Antibody substitutions against a DUF1488 protein

The target is a DUF1488 domain-containing protein from Alphaproteobacteria: MIRFDYAAAAELFPSKSPYKSAQVSYRRFATAAEAVRYAIEDMPAPLLRGSLLEVDEQRFDGTQIRSLYDADAFPLVRAERT

The starting antibody Fv, numbered sequentially along its heavy (HC) and light (LC) chains, is: VH: EVQLVESGGGLIQPGGSLRLSCVVSGFLVSDRRMSWIRQAPGKGLEWVSVITFVGVTIYADSVKGRFTISRDSSQNTLYLQMNSLRAEDTAVYYCARLSYKGDAWGQGTLVTVSS VL: DIQMTQSPSPLSASVGDRVTITCQASQDVDYFVNWYQQKPGKAPKLLIHDANKLQAGVPSRFSGSGSGTDFTFTISSLQPEDIATYYCQQAIIIPFTFGGGTKVEIK

Predicted starting complex, target first:
């Protein structure tokens, strides 16, 4: 079983928005923890479904991103827990 | 072996249209972020457009509304539809898979927009 | 958009010289800067990614350093085959903007 590395650099590929004004762009993050927190706390919630996170050439969908954010091992302070 | 081959360049009058193609082998065009980069004669590299593997498209301000990036997974091909061409669009156009861990570029196709 | 300002341009040096090219980002790009080499008539080639990591097969005389907004690319001992134009590029957010380029010539 490969352990997720919250400290590894990450790429976030937000899903396509039906509205251009709500569109969020691809971004790299120095750590996967920051990317996961951004995707849950800052990205418009409807975009999470269909978004992908890439870390060390592994891809994680919106459900997996949520799980990584909710995990006890998540290393950053959350704006809202649960 | 990774190969990217551009085609569709040529001489066109201002206001005209061209469609560039980039046939990809060695990886699936739908699995990677794909870009168009251009270089005017004697000038530097200019990013033009990108399509992410989830289908989000983004354009440089200088081409927004006139150019459309797209892909066809069945033919493993990237496209750039260029409408309302202007003299300042004259450049060699490269298709590229740009990754922080490696790059792959085509040899480029020349677009000349001149009266 | 993030502007990438490159200097010097152009640059003349002798074989064996240490060549230094700098690149300044208009805002913090962490360490996400790439360096490309382009020889006349050819597509660019990635030499260095993420400020200081050499691509496979790239000679060790090439190096990079920096973080934040200030980045440096160095050729420790210029060789005749290193005559090219060199570009920096930020790779933190789209659009991945390039510097204006530095043409390296032999005196």
């Amino acid at each position: 079983m490969i352990r997720f590395d919250y400290a590894a650099a990450a790429e976030l590929f937000p899903s396509k928005s039906p509205y251009k004004s709500a569109q969020v762009s691809y971004r790299r993050f120095a750590t996967a923890a920051e990317a996961v927190r951004y995707a849950i706390e800052d990205m418009p919630a409807p975009l999470l479904r269909g978004s992908l996170l890439e870390v060390d050439e592994q891809r994680f969908d919106g459900t997996q991103i949520r799980s990584l954010y909710d995990a006890d091992a998540f290393p950053l302070v959350r704006a809202e827990r649960t | 072996e990774v190969q990217l081959v551009e085609s569709g360049g040529g001489l066109i009058q201002p206001g005209g249209s061209l469609r560039l193609s980039c046939v990809v082998s060695g990886f699936l065009v739908s699995d990677r972020r794909m870009s168009w980069i251009r270089q005017a004669p004697g000038k530097g590299l200019e990013w033009v457009s990108v399509i992410t593997f989830v289908g989000v498209t983004i354009y440089a301000d200088s081409v927004k509304g006139r150019f459309t990036i797209s892909r066809d997974s069945s033919q493993n091909t990237l496209y750039l539809q260029m409408n309302s061409l202007r003299a300042e669009d004259t450049a060699v156009y490269y298709c590229a898979r740009l990754s922080y861990k490696g790059d792959a570029w085509g040899q480029g196709t020349l677009v000349t927009v001149s009266s | 958009d993030i502007q990438m300002t490159q200097s010097p341009s152009p640059l003349s040096a002798s074989v064996g010289d240490r060549v230094t090219i700098t690149c300044q980002a208009s805002q913090d790009v962490d360490y996400f800067v790439n360096w490309y080499q382009q020889k006349p008539g050819k597509a660019p080639k990635l030499l260095i990614h993420d400020a200081n990591k050499l691509q496979a097969g790239v000679p060790s005389r090439f190096s990079g350093s920096g973080s934040g907004t200030d980045f440096t690319f160095t050729i420790s001992s210029l060789q005749p085959e290193d005559i090219a134009t060199y570009y920096c590029q930020q790779a933190i957010i789209i659009p991945f903007t390039f510097g204006g380029g530095t043409k390296v010539e032999i005196k």

All structures and binding changes here are computed predictions, unconfirmed by measurement.

How would you rate HC I58→Y + LC A91→S? Beneficial, by prediction, and this candidate becomes the incumbent, the design that further substitutions build on. In CDR-H2, HC I58 has no lasting contact, whereas tyrosine reaches target S25 and hydrogen-bonds to the backbone of target Y26. In CDR-L3, serine turns a glancing contact with target R28 into a hydrogen bond. Both new hydroxyls could help, so neither gets sole credit.

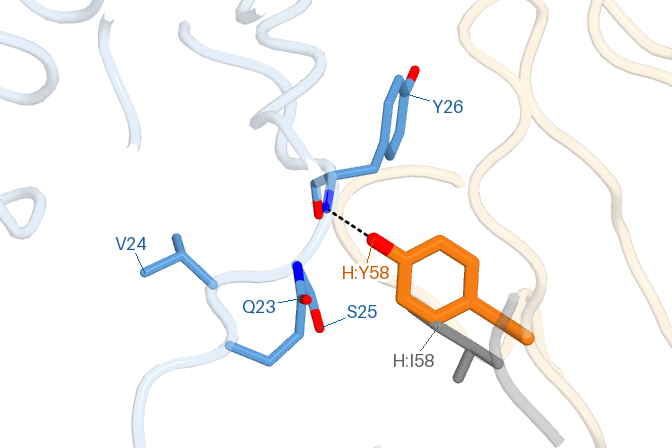
HC I58→Y beside target Q23 to Y26, with the old side chain gray, the new one orange and target residues blue. The close-ups each come from a single predicted structure, whose polar contacts are dashed; only those that persist from model to model count as bonds in the text.

Is the effect of HC F53→K + Y100→G + K101→R positive, negative, or null? Strongly negative for predicted affinity. In the incumbent, HC F53 of CDR-H2 rests on target F13, L52 and R59. In CDR-H3, Y100 lies against target E11 and R28, and K101 pairs with target E57. Losing two aromatic rings may be costly, but the candidate yields no reliable bound structure to inspect.

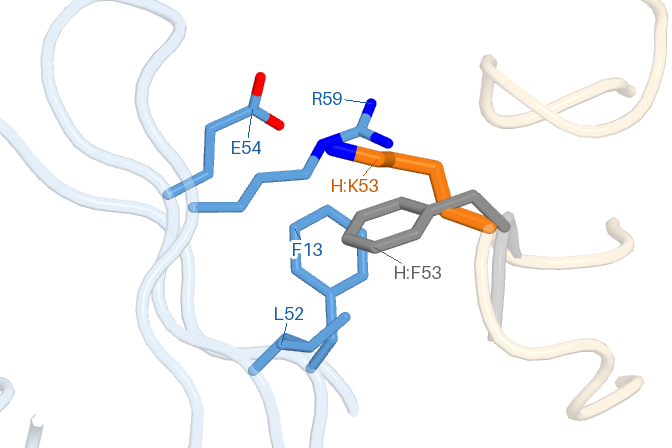
HC F53→K, overlaid on the incumbent's pose, near target F13, L52, E54 and R59.

Is LC I93→V likely to strengthen binding? No, it is predicted to be neutral, and isoleucine stays. Both side chains lean on target R27 from CDR-L3, so the extra carbon seems dispensable.

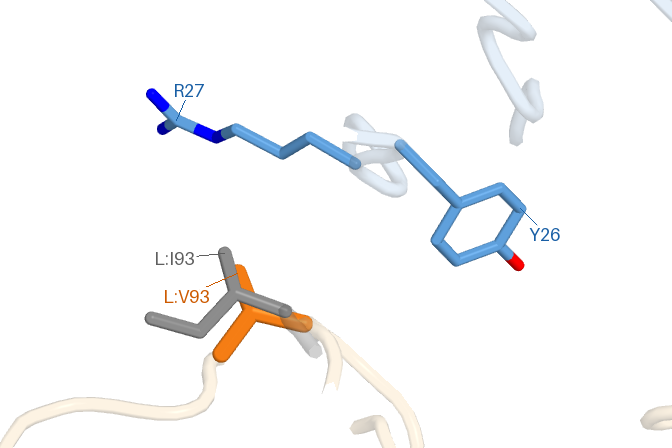
LC I93→V beside target Y26 and R27.

What's the likely effect of HC V54→I + LC I92→M + LC I94→N? A large predicted gain, and all three are kept. In CDR-H2, the longer HC I54 covers target F13 as well as L52. LC M92 preserves a backbone hydrogen bond with target R28, while LC N94 trades packing against target Y26 for a hydrogen bond to its backbone. HC V56 and Y58 also extend their contacts. Better nonpolar coverage and backbone bonding may both contribute.

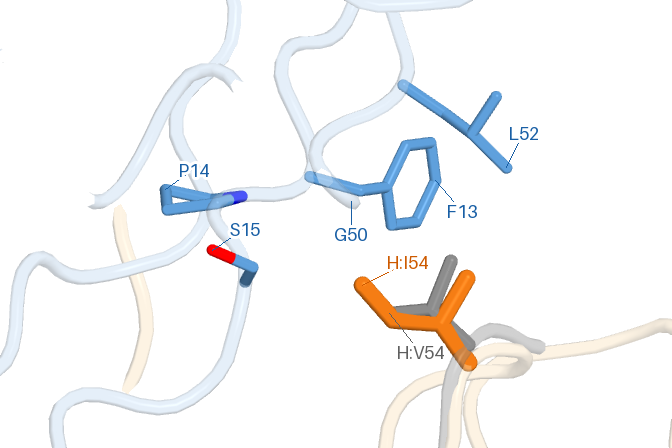
HC V54→I among target F13, P14, S15, G50 and L52.

How does HC S99→K rate? Neutral in the prediction, so it is not adopted. Serine has no consistent partner at this CDR-H3 position. Lysine forms a salt bridge with target E57, but LC N94 loses its bond to the target Y26 backbone. A new charge pair need not bring a net benefit.

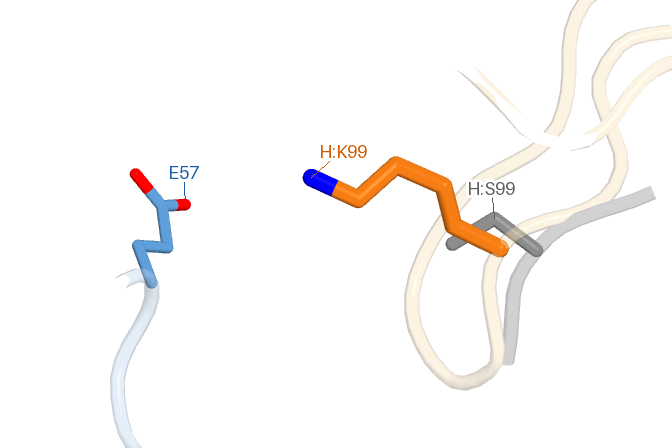
HC S99→K near target E57.

Is LC S91→K positive, negative, or null for affinity? Positive, as modelled, and it joins the incumbent. Lysine gives up serine's hydrogen bond and only grazes target R28. Elsewhere, HC V50, T52 and Y58 settle against target Y26, although LC N94 loses a bond to that residue's backbone. The local contacts do not explain the gain; a shift in overall fit might.

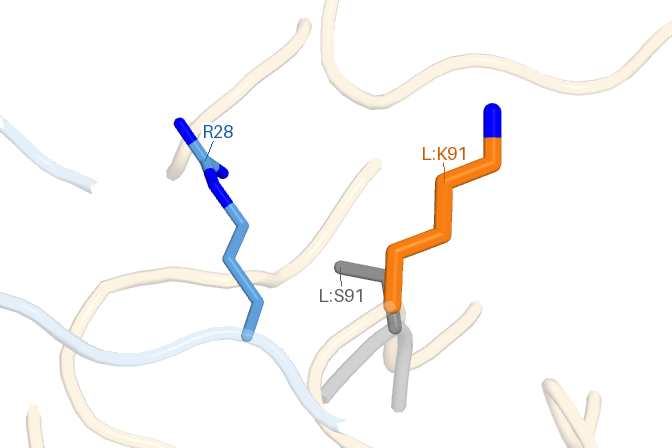
LC S91→K beside target R28.

Should HC R33→M + F53→K strengthen binding? No, predicted binding is about the same, and the incumbent stands. In CDR-H1, methionine keeps arginine's contact with target Y26 but loses target F13 and the salt bridge to target E11. HC K53 holds target F13, lets go of L52, and pairs with E54 while sitting near the positive R59. HC Y58 and Y100 gain contacts that may offset the losses.

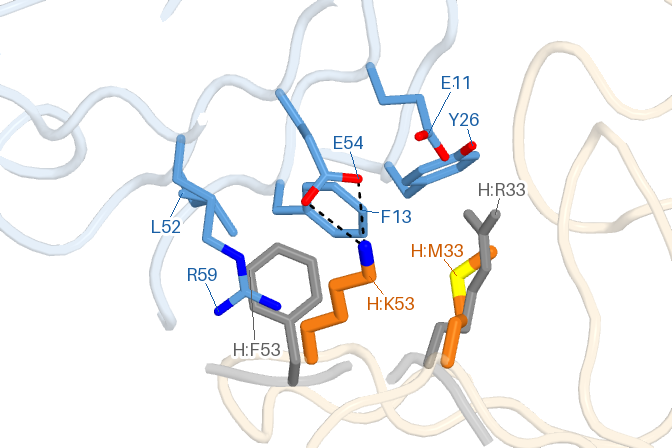
HC R33→M + F53→K with target E11, F13, Y26, L52, E54 and R59.

What would you expect from HC L28→T? No real change in computed binding, so leucine remains. Neither side chain steadily touches the target from this CDR-H1 position.

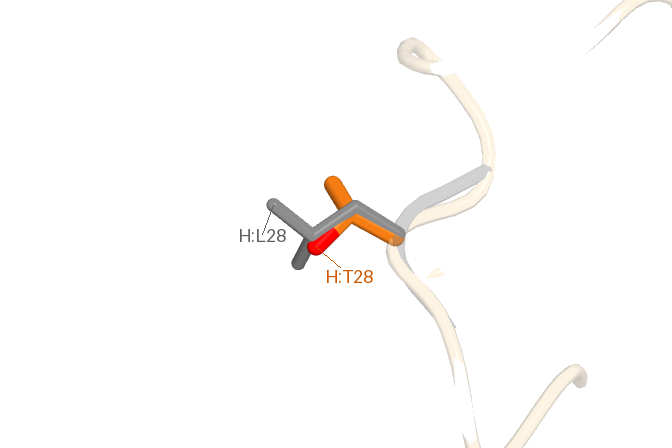
HC L28→T, with no target residue close enough to draw.

How would you rate HC F53→K alone? Very harmful, by prediction. Lysine still touches target F13 and L52 and bridges to E54, but it puts a positive charge beside target R59, where the ring had rested. HC D31 also loses its backbone bond to that arginine. Since the same lysine is tolerated alongside HC R33→M, crowding of positive charge may matter more than the missing ring itself.

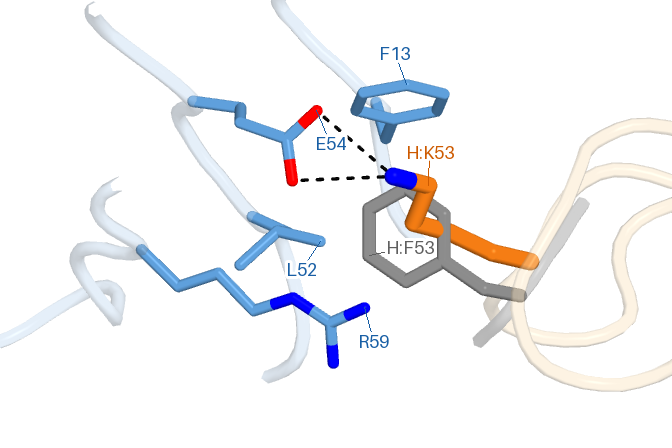
HC F53→K among target F13, L52, E54 and R59.

Is HC F53→K + S99→K positive, negative, or null? Strongly negative for modelled affinity. HC K53 again pairs with target E54 at the price of approaching target R59. HC K99 only brushes target E57, apparently offering little compensation, and HC R33 slips off target F13.

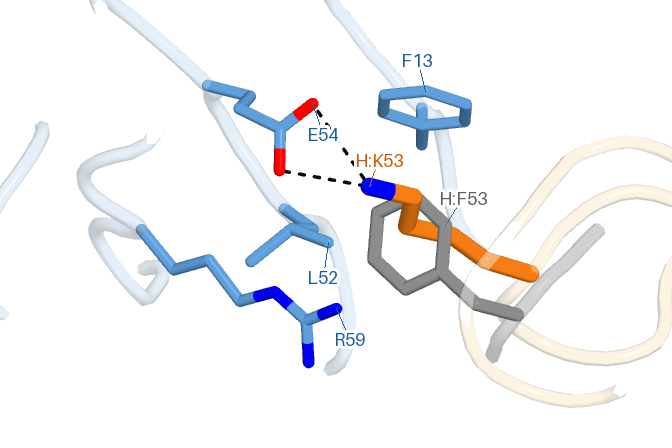
HC F53→K in the double substitution, near target F13, L52, E54 and R59.

Is HC F53→K + HC S99→K + LC K91→S likely to tighten binding? No, it is predicted to weaken it. The two HC lysines behave as before. LC S91 recovers its hydrogen bond to target R28, while HC V50 and T52 leave target Y26. The loss is milder than the previous one, perhaps because this candidate carries less positive charge.

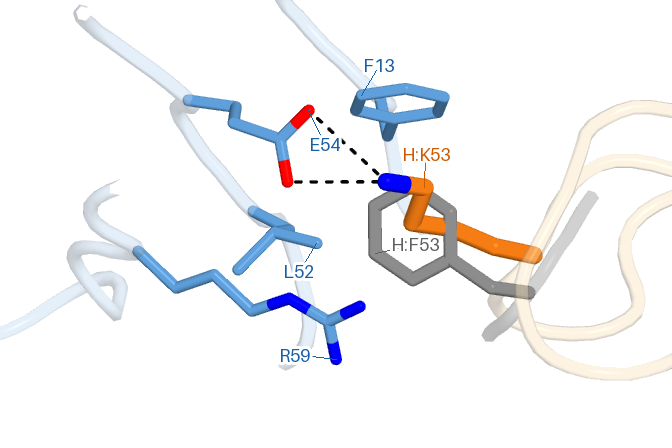
HC F53→K in the triple substitution, near target F13, L52, E54 and R59.

What's the likely effect of HC Y58→T + LC K91→Q + LC I93→D? A large predicted loss. HC Y58 spans target Q23, S25 and Y26 and bonds to the V24 backbone, whereas threonine scarcely reaches S25. LC I93's packing against target S25 and R27 fades with aspartate, and LC Q91 makes only faint contacts. This stretch of target seems to lose its cover, though the blame cannot be divided.

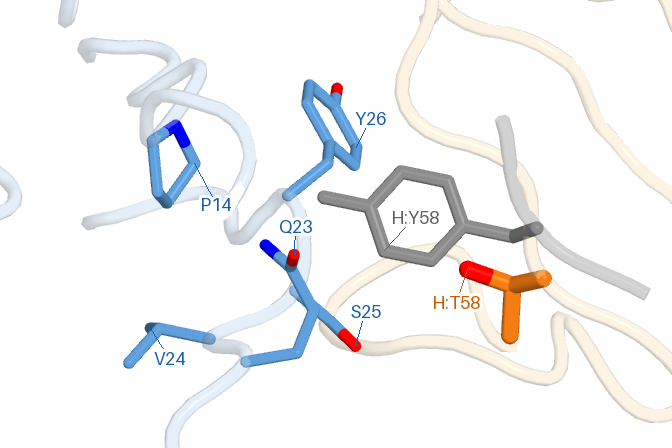
HC Y58→T beside target P14 and Q23 to Y26.

How does HC T52→V rate? Harmful, the prediction says. Both residues sit against target F13 and Y26 from CDR-H2, but with valine, HC R33 loses target F13. The two are similar in shape, so threonine's hydroxyl may help position its neighbours; the direct contacts offer no explanation.

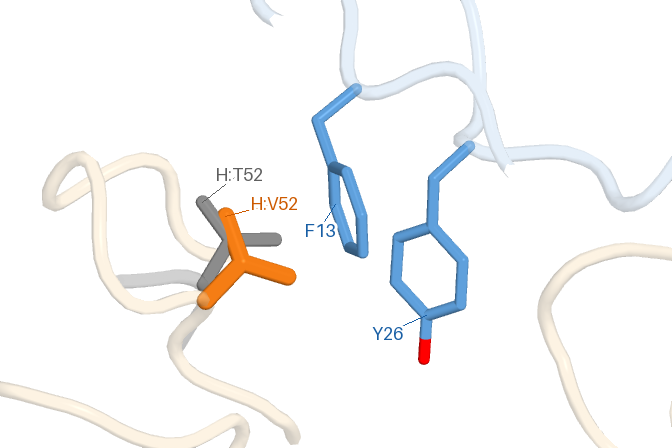
HC T52→V against target F13 and Y26.

With LC K91 now in place, is HC S99→K positive, negative, or null? Null again for predicted affinity. Unlike serine, lysine reaches target E57, and HC R32 gains salt bridges to target E54 and E57. The cost of stripping water from these charges may cancel their attraction. Serine stays.

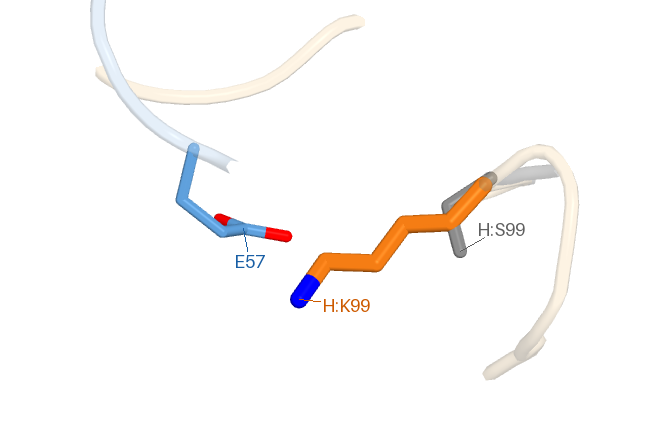
HC S99→K and target E57.

Is HC V56→T likely to strengthen binding? No, modelled binding weakens. In CDR-H2, valine lies against target S15 and K16, while threonine retains only K16. Exchanging a methyl for a hydroxyl probably spoils a small nonpolar contact, though contacts around target S25 also shift.

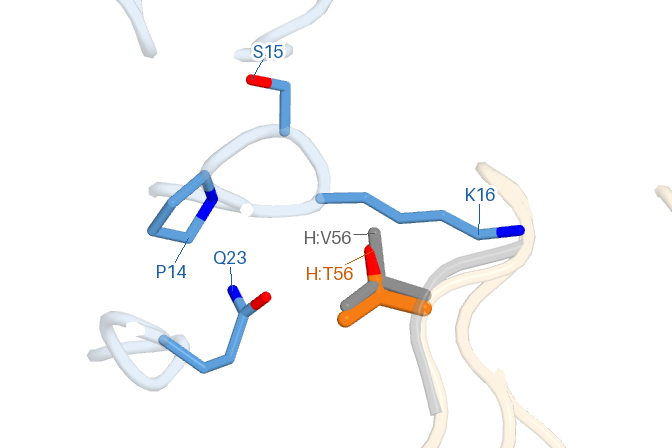
HC V56→T near target P14, S15, K16 and Q23.

What should come of HC V56→T + LC K91→S? A large loss in predicted binding. Threonine trades valine's packing for a hydrogen bond to the target P14 backbone, and serine bonds to target R28. Meanwhile, HC R33 loses target E11 and F13, and HC V50 loses target Y26. The new hydrogen bonds appear to be poor compensation.

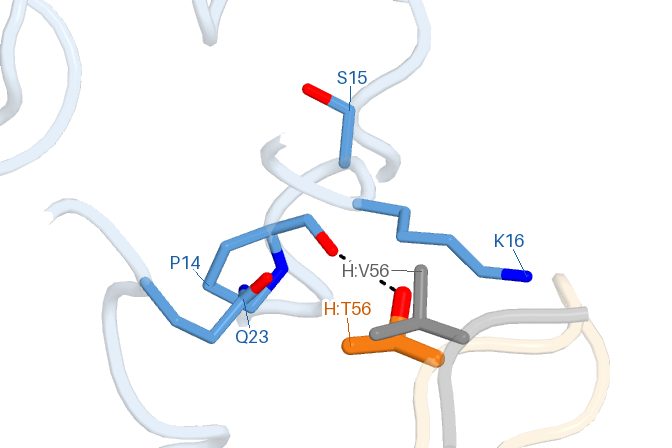
HC V56→T in the double substitution, near target P14, S15, K16 and Q23.

How would you rate HC F53→W? Harmful to computed binding. Tryptophan keeps phenylalanine's contacts with target F13, L52 and R59 and adds E54, yet LC I93 and N94 both lose their hold on target S25. The larger ring may nudge the light chain out of place.

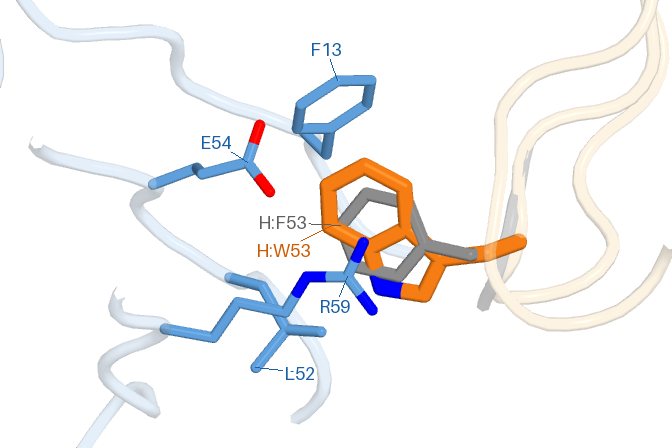
HC F53→W among target F13, L52, E54 and R59.

Is HC R33→V + HC F53→L + LC F96→S positive, negative, or null? Strongly negative, as predicted. Leucine keeps the same partners as HC F53, but HC V33 retains only target F13, giving up E11 and Y26. In CDR-L3, serine cannot replace LC F96 against target Y26, and HC Y58 and LC N94 lose contacts there too. Uncovering that target tyrosine is a plausible cause, although no substitution is isolated.

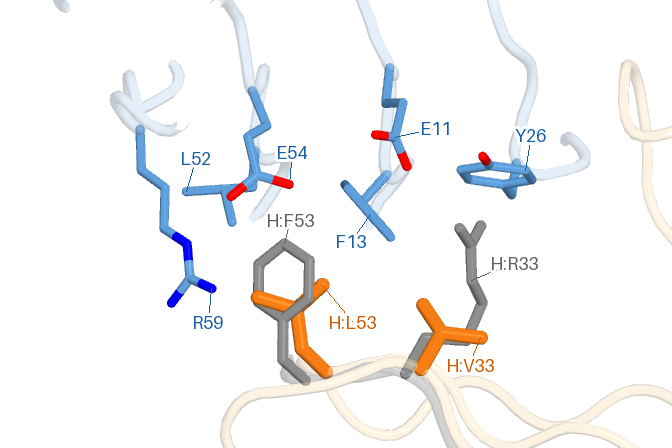
HC R33→V + F53→L with target E11, F13, Y26, L52, E54 and R59.

The best design overall is therefore the incumbent carrying HC V54→I + I58→Y and LC A91→K + I92→M + I94→N. It has a confidently modelled interface and is predicted to bind far better than the start: VH: EVQLVESGGGLIQPGGSLRLSCVVSGFLVSDRRMSWIRQAPGKGLEWVSVITFIGVTYYADSVKGRFTISRDSSQNTLYLQMNSLRAEDTAVYYCARLSYKGDAWGQGTLVTVSS VL: DIQMTQSPSPLSASVGDRVTITCQASQDVDYFVNWYQQKPGKAPKLLIHDANKLQAGVPSRFSGSGSGTDFTFTISSLQPEDIATYYCQQKMINPFTFGGGTKVEIK

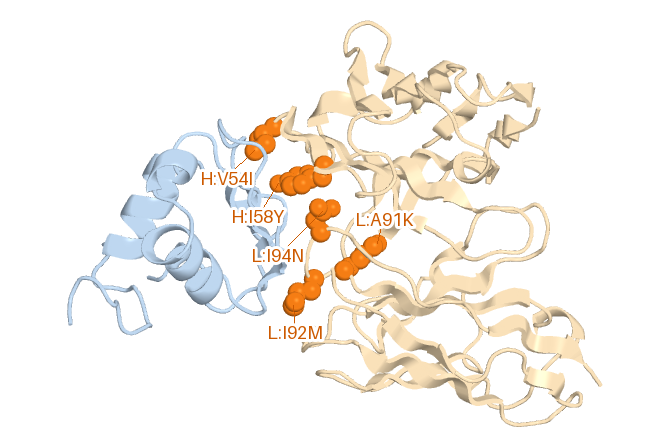
The final complex, with the target pale blue, the binder pale orange and side chains that differ from the start as orange spheres.

What, then, does this target want from a binder? The predictions favor well-sized nonpolar side chains in CDR-H2: HC F53 and I54 over target F13 and L52, and HC V56 against target S15 and K16. At HC 52 they prefer threonine to valine. They also favor surrounding target Y26 with HC R33, V50, T52 and Y58 and LC F96, while HC Y58 and LC N94 hydrogen-bond along target V24 to Y26.

Among the charged target residues, E11 pairs with HC R33, and R28 meets LC D50, the rings of LC F32 and HC Y100, and the LC M92 backbone, though none of these partners is tested alone. In the incumbent, lysine is preferred to serine at LC 91, apparently for indirect reasons. HC 28 tolerates threonine, HC 99 lysine and LC 93 valine.

The predictions discourage tryptophan at HC 53, lysine there while HC R33 remains, threonine at HC 56, and combinations that strip aromatic rings from around target Y26 and R28. Added salt bridges to target E54 or E57 bring no predicted gain, so preserving close packing looks the better priority.